# Supplementary Note: Side-Chain Swaps at the Interface Between a Nanobody and a TusA-Family Protein

## The covered surface

The binder sits over a patch of the target built from one loop and two helical stretches, largely greasy but edged with positively charged side chains and a single acidic one. The target is a sulfurtransferase TusA family protein from *Sulfobacillus*, and the binder is a nanobody of 118 residues. Nothing here was measured: the structures are predictions, and each verdict on binding rests on how well the predicted interface scored.

Target sequence: MQEIQASRILDAKGLPCPLPILKVKREITAIEVGEILAVWTTDPGSLNDFPAWARATGHEIVKADVGSAPYRFWLRRTH

Starting nanobody sequence: QVQLVETGGGLVQPGGSLKLSCAASGSTSSISARGWYRQAPGKQRELVATMNRGGHILSEDSVKGRFTISRDNAKNTVYLQMNSLKPEDTAVYYCNAFSLGRGFPEYWGQGTQVTVSS

The predicted pose of the binder on its target:
């Protein structure tokens, strides 16, 4: 379908939990509300952490590619 | 409830060293990472170094090779050894604890001033 355009890409491959989330918490403030941060991970804990974090913060996962590592998440900043 | 208490800040000349300590108390079993942030006047608070339970470290590039995060689990304490200090390192340094638990809670210490000045 439509290609998702990210304003910033965050490479968190090789980082174990919770370090990918900690990087995202900082990087998502560097994009404007409504913009998308793409995040790459390899720690399987990210498969649970990112959906839970998005729910907790209100940010939106607009796409995820999680069939195999590296995992990719596209997060929209909502506030 | 997690309480964090920093010690070790102060005034030091460029090239000098300081070691910060952060003792944690309370319900610490849920903490997933602990570390240090800093905030210089007029700037946003920024990560300096953090360590997860397994000992994996994430550090700001500008401090790599100069600052070393370490821990003593028996004392529930994390440390930041700061070497080769530069005026640019002047900031309030905050201890931080982060949890992957419900709500993703974060805990902060009161902050300790580090001033690097000739």
């Amino acid at each position: 379908m439509q290609e998702i355009q990210a304003s910033r890409i965050l490479d968190a491959k090789g980082l174990p939990c919770p370090l990918p989330i900690l990087k995202v918490k900082r990087e998502i403030t560097a994009i404007e509300v409504g913009e998308i941060l793409a995040v790459w991970t390899t720690d399987p804990g990210s498969l649970n952490d990112f959906p839970a974090w998005a729910r907790a913060t209100g940010h939106e996962i607009v796409k995820a590619d999680v069939g195999s590592a590296p995992y990719r998440f596209w997060l929209r900043r909502t506030h | 409830q997690v309480q964090l208490v920093e010690t070790g800040g102060g005034l030091v000349q460029p090239g000098g060293s300081l070691k910060l300590s952060c003792a944690a108390s309370g319900s610490t079993s849920s903490i997933s990472a602990r570390g240090w942030y800093r905030q210089a006047p007029g700037k946003q608070r920024e990560l300096v170094a953090t360590m997860n339970r397994g000992g994996h470290i994430l550090s700001e590039d500008s401090v790599k090779g100069r600052f070393t995060i370490s821990r003593d689990n028996a004392k529930n304490t994390v440390y930041l050894q700061m070497n080769s200090l530069k005026p640019e390192d002047t900031a309030v340094y905050y201890c931080n604890a982060f949890s992957l638990g419900r709500g993703f809670p974060e805990y902060w210490g009161q902050g300790t001033q580090v001033t690097v000045s000739s």

Both chains are numbered sequentially from their first residue, not by an antibody scheme. On the target, the loop runs from Gly14 to Pro18, one helical stretch from Leu19 to Arg26, and the other from Asp49 to Ala56.

In the starting model, the binder's CDR1 residues Ser32 and Ala33 touched target Pro18. In CDR2, the Asn52 side chain hydrogen-bonded to the backbone of target Cys17, His56 lay against Pro16 and Leu19, and Leu58 met Leu19 and Lys23. In CDR3, Phe98 covered Pro18, Ile21, Leu22 and Lys25; Leu100 met Pro18 and Asp49; Phe104 met Ala52, Trp53 and Ala56; and Glu106 formed a salt bridge with Lys25.

Each step below applied one or more swaps to the working design, meaning the best design up to that point.

## CDR2 and CDR3 along the loop and the lysine edge

Upon H56F, the complex with the target was predicted to form more readily, and the swap was carried forward. Binder residue 56, in CDR2, had touched target Pro16 and Leu19 as histidine; as phenylalanine it also reached Leu15. A nonpolar aromatic ring probably suits this greasy patch better than the more polar histidine. Two contacts elsewhere were lost, Leu58 with Leu19 and Phe98 with Lys25.

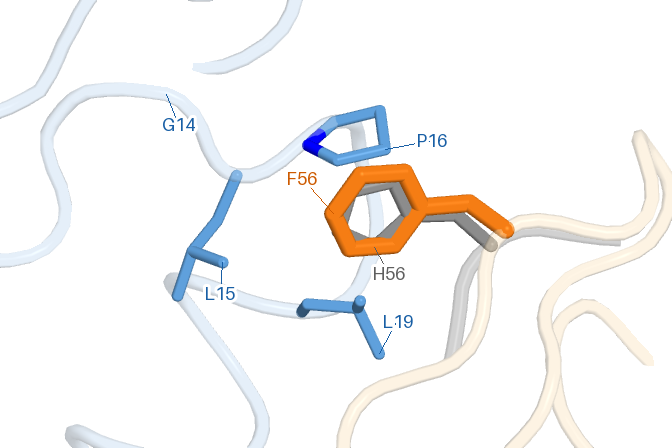
H56F in the binder, with the old side chain in gray, the new one in orange and target residues Gly14, Leu15, Pro16 and Leu19 in blue. These views use one predicted model apiece and draw its polar contacts as dashes; the discussion ignores those that don't recur across predictions.

The S99T substitution, set against the working design, was predicted to match it, and was not kept. Residue 99, in CDR3, had no steady contact with the target as either serine or threonine. The backbone of Phe104 gained a hydrogen bond to target Lys25, but this brought no predicted advantage.

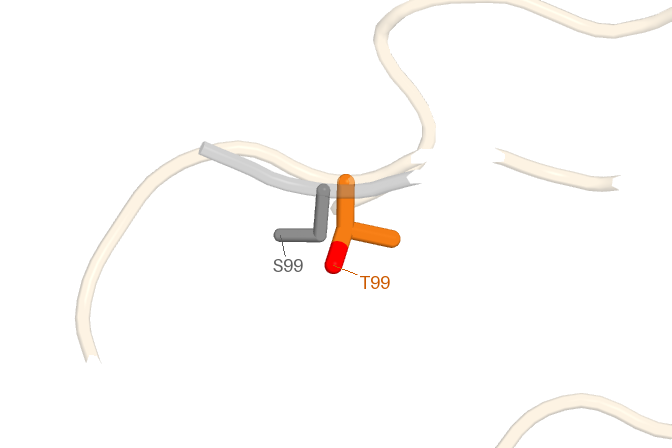
S99T in the binder's CDR3, where no target residue is close enough to be drawn.

The E106Y variant was predicted to show far weaker binding than the working design, so Glu106 stayed. That CDR3 glutamate had paired with the positive charge of target Lys25. Tyrosine carries no negative charge to replace it, which may be why the model no longer settled on a trustworthy arrangement.

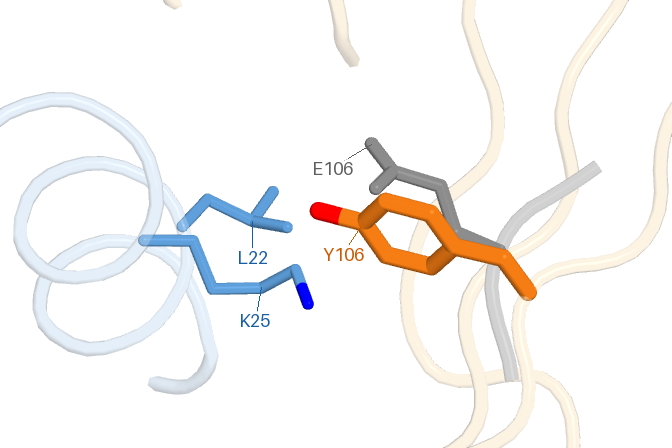
E106Y in the binder's CDR3, near target residues Leu22 and Lys25.

Upon L58E, the complex was predicted to form as readily as before, and the working design stood. In CDR2, Leu58 had rested on target Leu15 and Lys23; glutamate instead made salt bridges with Lys23 and Arg26, while Phe98 regained Lys25. The new charge pairing probably made up for the greasy contact given up.

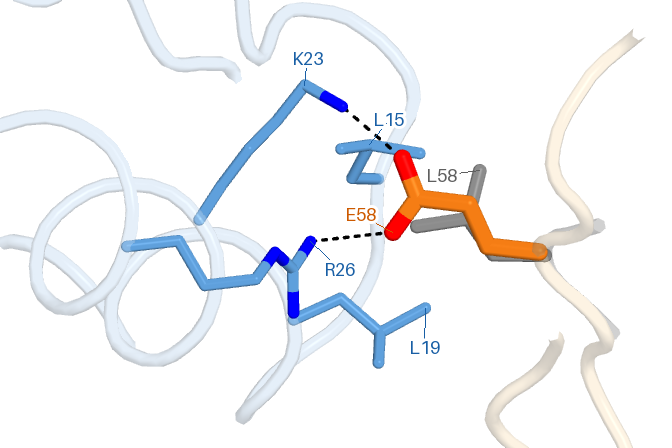
L58E in the binder's CDR2, near target residues Leu15, Leu19, Lys23 and Arg26.

## CDR2 over the proline loop

The paired substitutions F56K/F104V, set against the working design, were predicted to underperform it by a wide margin, and neither was kept. Lys56 held on to target Pro16 but lost Leu15 and Leu19. In CDR3, Phe104 had covered Ile21, Ala52, Trp53 and Ala56, whereas valine made no steady contact. Both changes removed a large aromatic side chain, so the damage cannot be assigned to either alone.

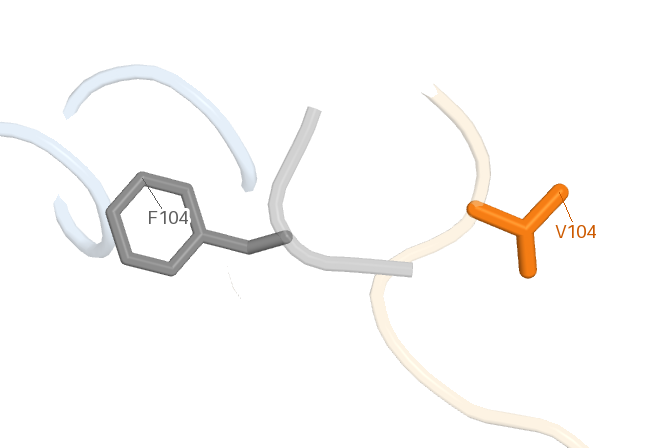
F104V, from the paired swap F56K/F104V, with the old binder laid onto the new pose and no target residue close enough to be drawn.

The N52R variant was predicted to show far weaker binding than the working design, which therefore kept its asparagine. The side chain of Asn52, in CDR2, had hydrogen-bonded to the backbone of target Cys17. With arginine, no dependable arrangement of the complex emerged; its much greater size and its charge may be hard to fit here.

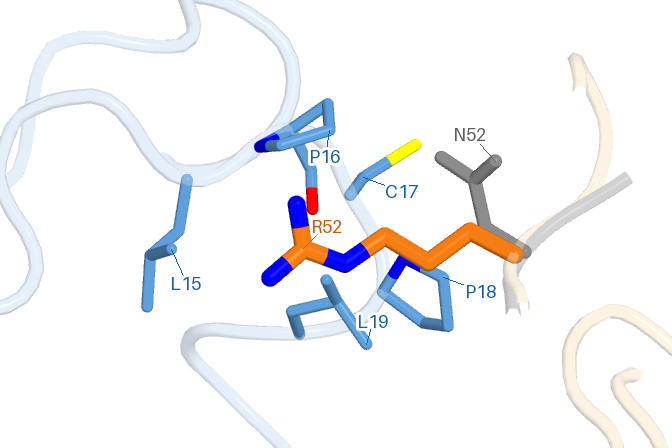
N52R in the binder's CDR2, with the variant laid onto the earlier design's pose, near target residues Leu15, Pro16, Cys17, Pro18 and Leu19.

Upon N52E/L100K, the complex was predicted to form less readily, and both swaps were dropped. Glu52 touched target Pro16 and Leu19 but no longer bonded to the Cys17 backbone. In CDR3, Lys100 gained a salt bridge with target Asp49, kept Pro18 and lost Cys17, while Phe104 let go of Ala56. The new salt bridge evidently did not offset the losses in the prediction, though the two swaps cannot be judged separately.

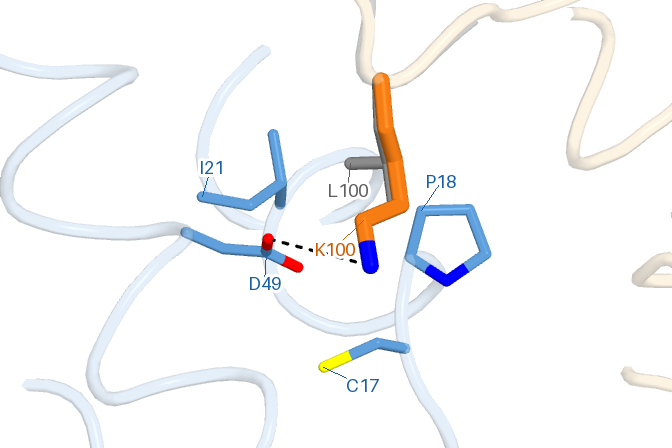
L100K, from the paired swap N52E/L100K, near target residues Cys17, Pro18, Ile21 and Asp49.

The substitutions S32A/F56Y, set against the working design, were predicted to match it, and it stayed as it was. Ala32, in CDR1, still touched target Pro18, and Tyr56 kept all three of phenylalanine's neighbors, Leu15, Pro16 and Leu19. Elsewhere, Leu58 exchanged Lys23 for Leu19 and Leu100 lost Asp49. The result probably reflects how alike phenylalanine and tyrosine are in size and aromatic character.

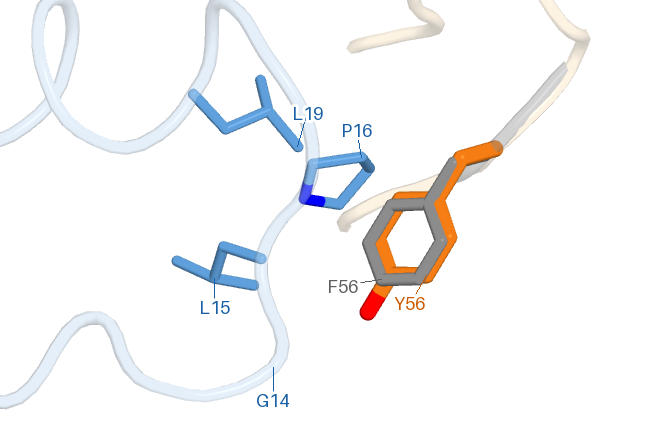
F56Y, from the paired swap S32A/F56Y, near target residues Gly14, Leu15, Pro16 and Leu19.

The F56M variant was expected to show far weaker binding than the working design, and Phe56 was retained. Methionine is also nonpolar, yet the complex could not be placed with any assurance. Greasiness alone therefore seems not to be enough beside target Leu15, Pro16 and Leu19; the flat aromatic ring may matter too.

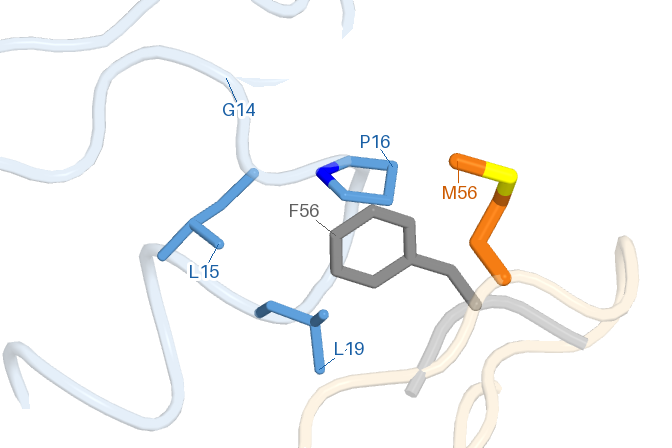
F56M in the binder's CDR2, near target residues Gly14, Leu15, Pro16 and Leu19.

## CDR3 across the two helices, with CDR1 at Pro18

Upon F98H, the complex was predicted to form far less readily, and the swap was rejected. In CDR3, Phe98 had lain against target Pro18, Ile21 and Leu22, three nonpolar residues. Histidine is more polar and probably a poor match for them, and the predicted complex lost its reliable arrangement.

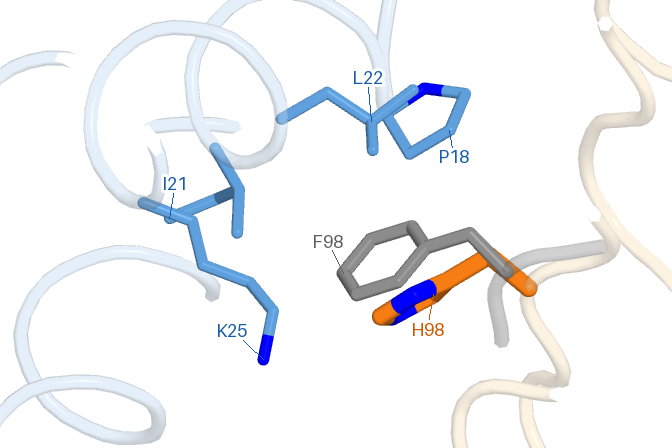
F98H in the binder's CDR3, with the variant laid onto the earlier design's pose, near target residues Pro18, Ile21, Leu22 and Lys25.

The substitutions S32A/S99T, set against the working design, were predicted to outperform it, and both were carried forward. Residue 32 touched target Pro18 before and after, and residue 99 still had no steady contact. Around them, Phe98 regained Lys25, Arg102 met Ala56, and the Phe104 backbone bonded to Lys25; in exchange, Leu100 lost Pro18 and Asp49, and Phe104 lost Ala52. These mixed shifts do not clearly explain the gain. S99T alone had been predicted to change little, and S32A had not been tested by itself, so the credit stays with the pair.

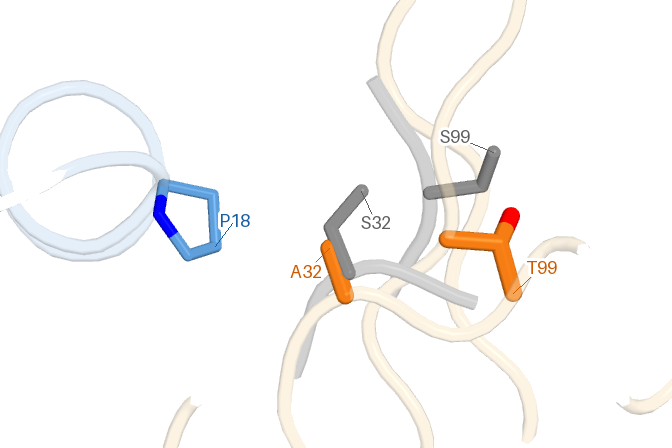
S32A/S99T in the binder's CDR1 and CDR3, with target residue Pro18.

The N96W/R102M variant was predicted to show far weaker binding than the working design, so neither swap was adopted. Both positions are in CDR3: Asn96 had only grazed target Arg26, while Arg102 had rested on Ala56. No credible arrangement was found for the doubly changed binder. Tryptophan's bulk at 96 may have been disruptive, but the pair leaves that open.

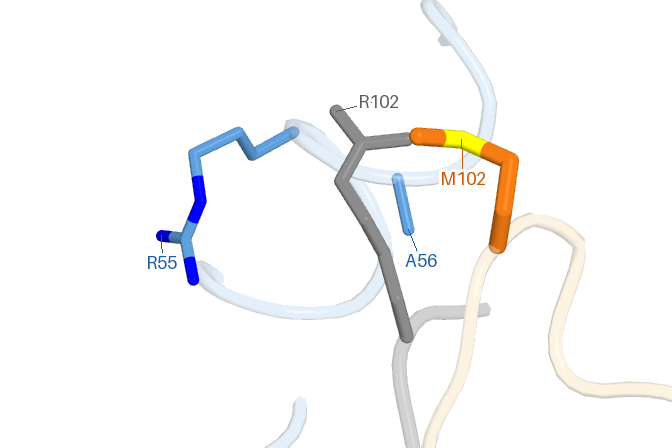
R102M, from the paired swap N96W/R102M, near target residues Arg55 and Ala56.

Upon F104V, this time alone, the complex was predicted to form far less readily, and Phe104 was kept. In the working design this CDR3 residue covered target Ile21, Asp49 and Trp53, and its backbone hydrogen-bonded to Lys25. Valine is much smaller and has no ring, so it probably fills this space poorly; the model gave no firm placement.

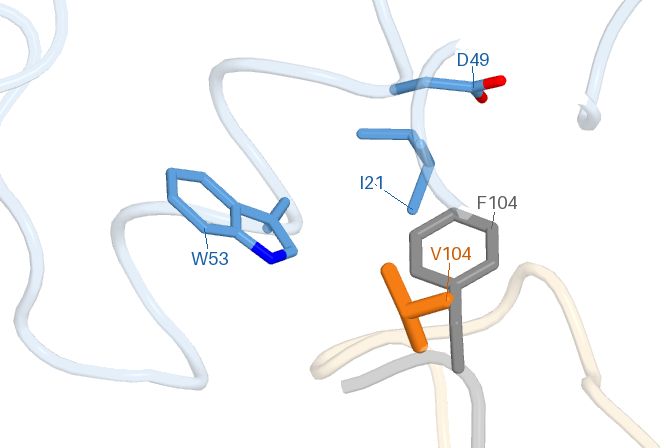
F104V in the binder's CDR3, near target residues Ile21, Asp49 and Trp53.

The substitutions R102P/G103Y, set against the working design, were predicted to match it, and were not taken up. Pro102 made only light contact with target Ala52, Trp53 and Ala56, where Arg102 had rested firmly on Ala56. Tyr103, however, touched Ala56 and hydrogen-bonded to its backbone, where Gly103 had made only glancing contacts. Phe104 also gained Pro18. The tyrosine's contacts probably balanced the loss of the arginine's.

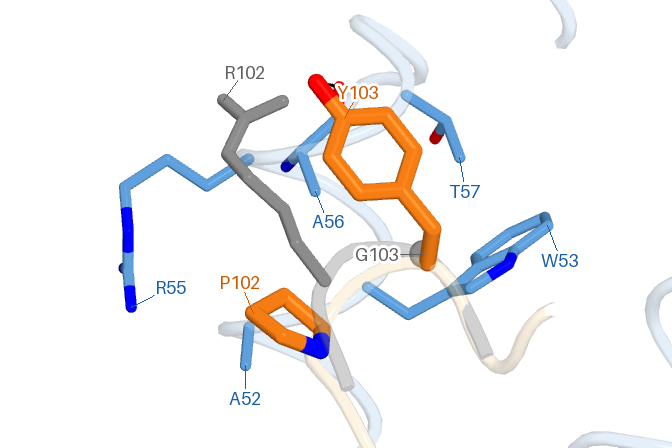
R102P/G103Y in the binder's CDR3, near target residues Ala52, Trp53, Arg55, Ala56 and Thr57.

The A33K variant was expected to show far weaker binding than the working design, and Ala33 remained. This small CDR1 residue had sat against target Pro18. Lysine is long and charged, probably too much for a close nonpolar contact, and no convincing arrangement was predicted.

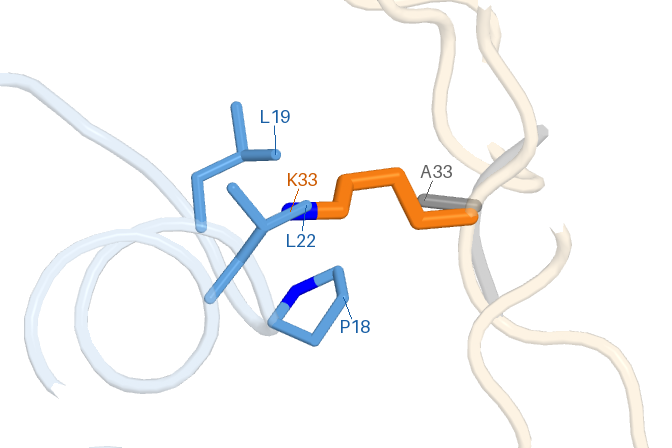
A33K in the binder's CDR1, with the variant laid onto the earlier design's pose, near target residues Pro18, Leu19 and Leu22.

Upon F98L, the complex was predicted to form more readily, and leucine was carried forward. It kept target Pro18, Leu22 and Lys25 and gave up only Ile21. The contacts do not show why fewer neighbors should score better; a smaller nonpolar side chain may simply fit more comfortably.

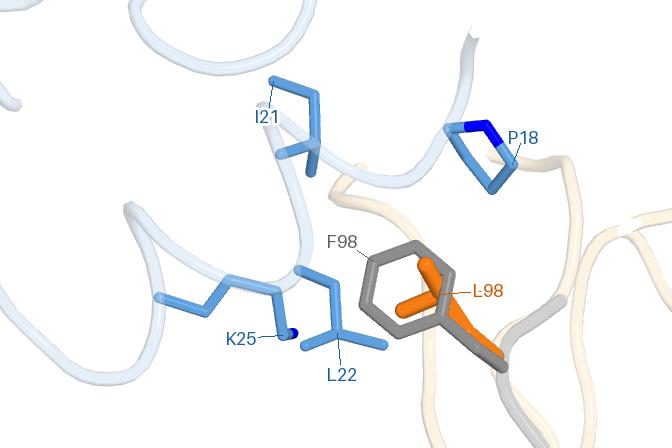
F98L in the binder's CDR3, near target residues Pro18, Ile21, Leu22 and Lys25.

The substitutions N52A/F56I, set against the working design, were predicted to underperform it by a wide margin, and both were discarded. Ala52 touched target Leu19 but could not replace asparagine's side-chain bond to the Cys17 backbone. Ile56 kept Pro16 and lost Leu15 and Leu19. Phe104 gained Pro18, while Ala33 lost Pro18 and Leu98 lost Lys25. Losing a polar group and an aromatic ring together probably hurt, in unknown shares.

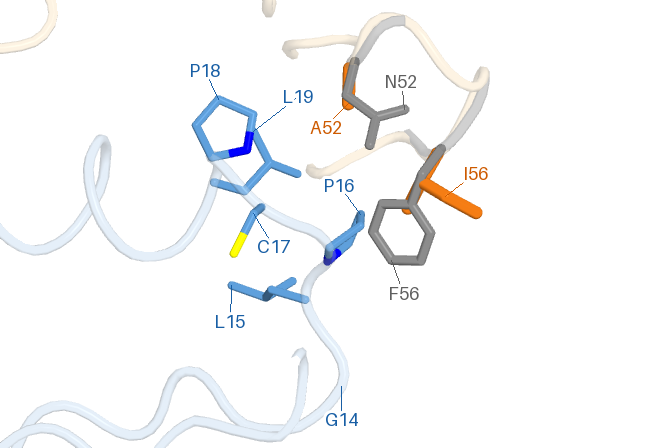
N52A/F56I in the binder's CDR2, near target residues Gly14, Leu15, Pro16, Cys17, Pro18 and Leu19.

The F104I variant was predicted to show far weaker binding than the working design, which kept its phenylalanine. Isoleucine still met target Ile21 and Asp49, and the backbone bond to Lys25 survived, but contact with Trp53 was gone, as was that between Arg102 and Ala56. The missing aromatic ring beside Trp53 is a likely reason.

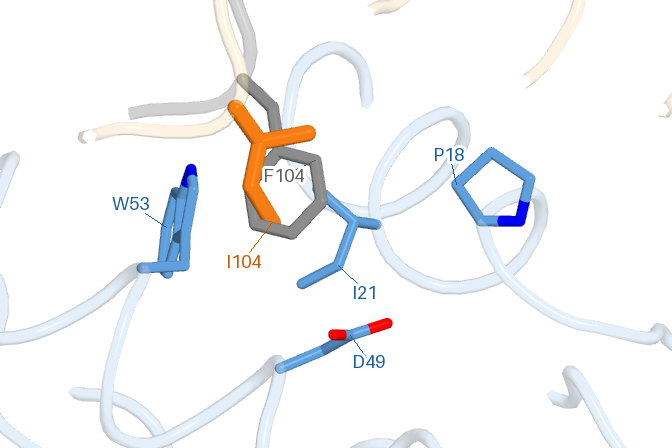
F104I in the binder's CDR3, near target residues Pro18, Ile21, Asp49 and Trp53.

## The finished complex

The overall best was the working design carrying S32A/H56F/F98L/S99T. It was predicted to bind far better than the starting nanobody, with a confidently modelled interface.

Final nanobody sequence: QVQLVETGGGLVQPGGSLKLSCAASGSTSSIAARGWYRQAPGKQRELVATMNRGGFILSEDSVKGRFTISRDNAKNTVYLQMNSLKPEDTAVYYCNALTLGRGFPEYWGQGTQVTVSS

In this model, Ala32 and Ala33 met target Pro18, Asn52 bonded to the Cys17 backbone, and Phe56 covered Leu15, Pro16 and Leu19. Leu58 touched Lys23, and Leu98 met Pro18, Leu22 and Lys25. Phe104 covered Ile21, Asp49 and Trp53, with Arg102 on Ala56 beside it. Glu106 formed salt bridges with Lys25 and Arg26, and the framework residue Tyr37 hydrogen-bonded to Arg26.

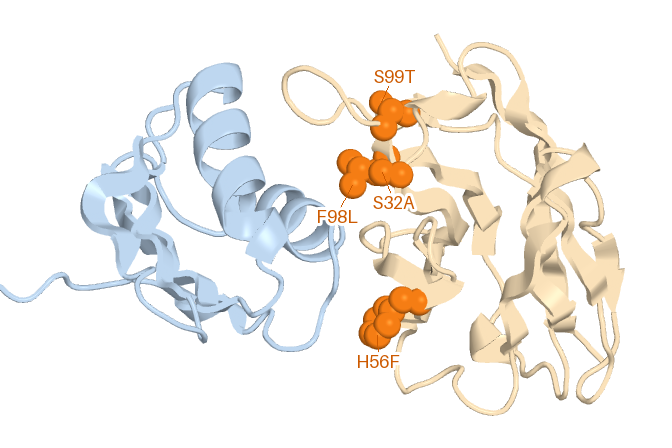
The whole final complex, with the target in pale blue, the binder in pale orange and the side chains that differ from the start as orange spheres.

## What this surface wants from a binder

The predictions favored an aromatic side chain at binder position 56, over target Leu15, Pro16 and Leu19. Phenylalanine improved on histidine, and tyrosine, tested alongside S32A, held level. Methionine alone fared far worse, as did lysine and isoleucine, each tested with a second swap.

Position 104 called for phenylalanine against Ile21 and Trp53: valine and isoleucine each failed badly in the predictions when tested alone. Position 98 favored a nonpolar side chain, leucine over phenylalanine, with histidine far behind.

Position 52 favored asparagine, whose side chain reaches the Cys17 backbone. Arginine alone was predicted to be much worse; glutamate and alanine also accompanied losses, but only in pairs. Position 33 is best kept small, since lysine was strongly disfavored beside Pro18.

Along the lysine edge, the predictions favored negative charge at position 106. Glu106 appeared important, with tyrosine its only tested replacement, while position 58 accepted leucine or glutamate equally.

Other positions are less settled. Proline and tyrosine together were tolerated at 102 and 103, the poor result for N96W/R102M cannot be divided between its swaps, and L100K was tested only beside N52E. S32A and S99T helped as a pair for reasons the contacts do not reveal. On this evidence, the swaps to avoid are those that shrink the aromatic residue at 104, remove the ring at 56, or place a long charged side chain at 33 or 52.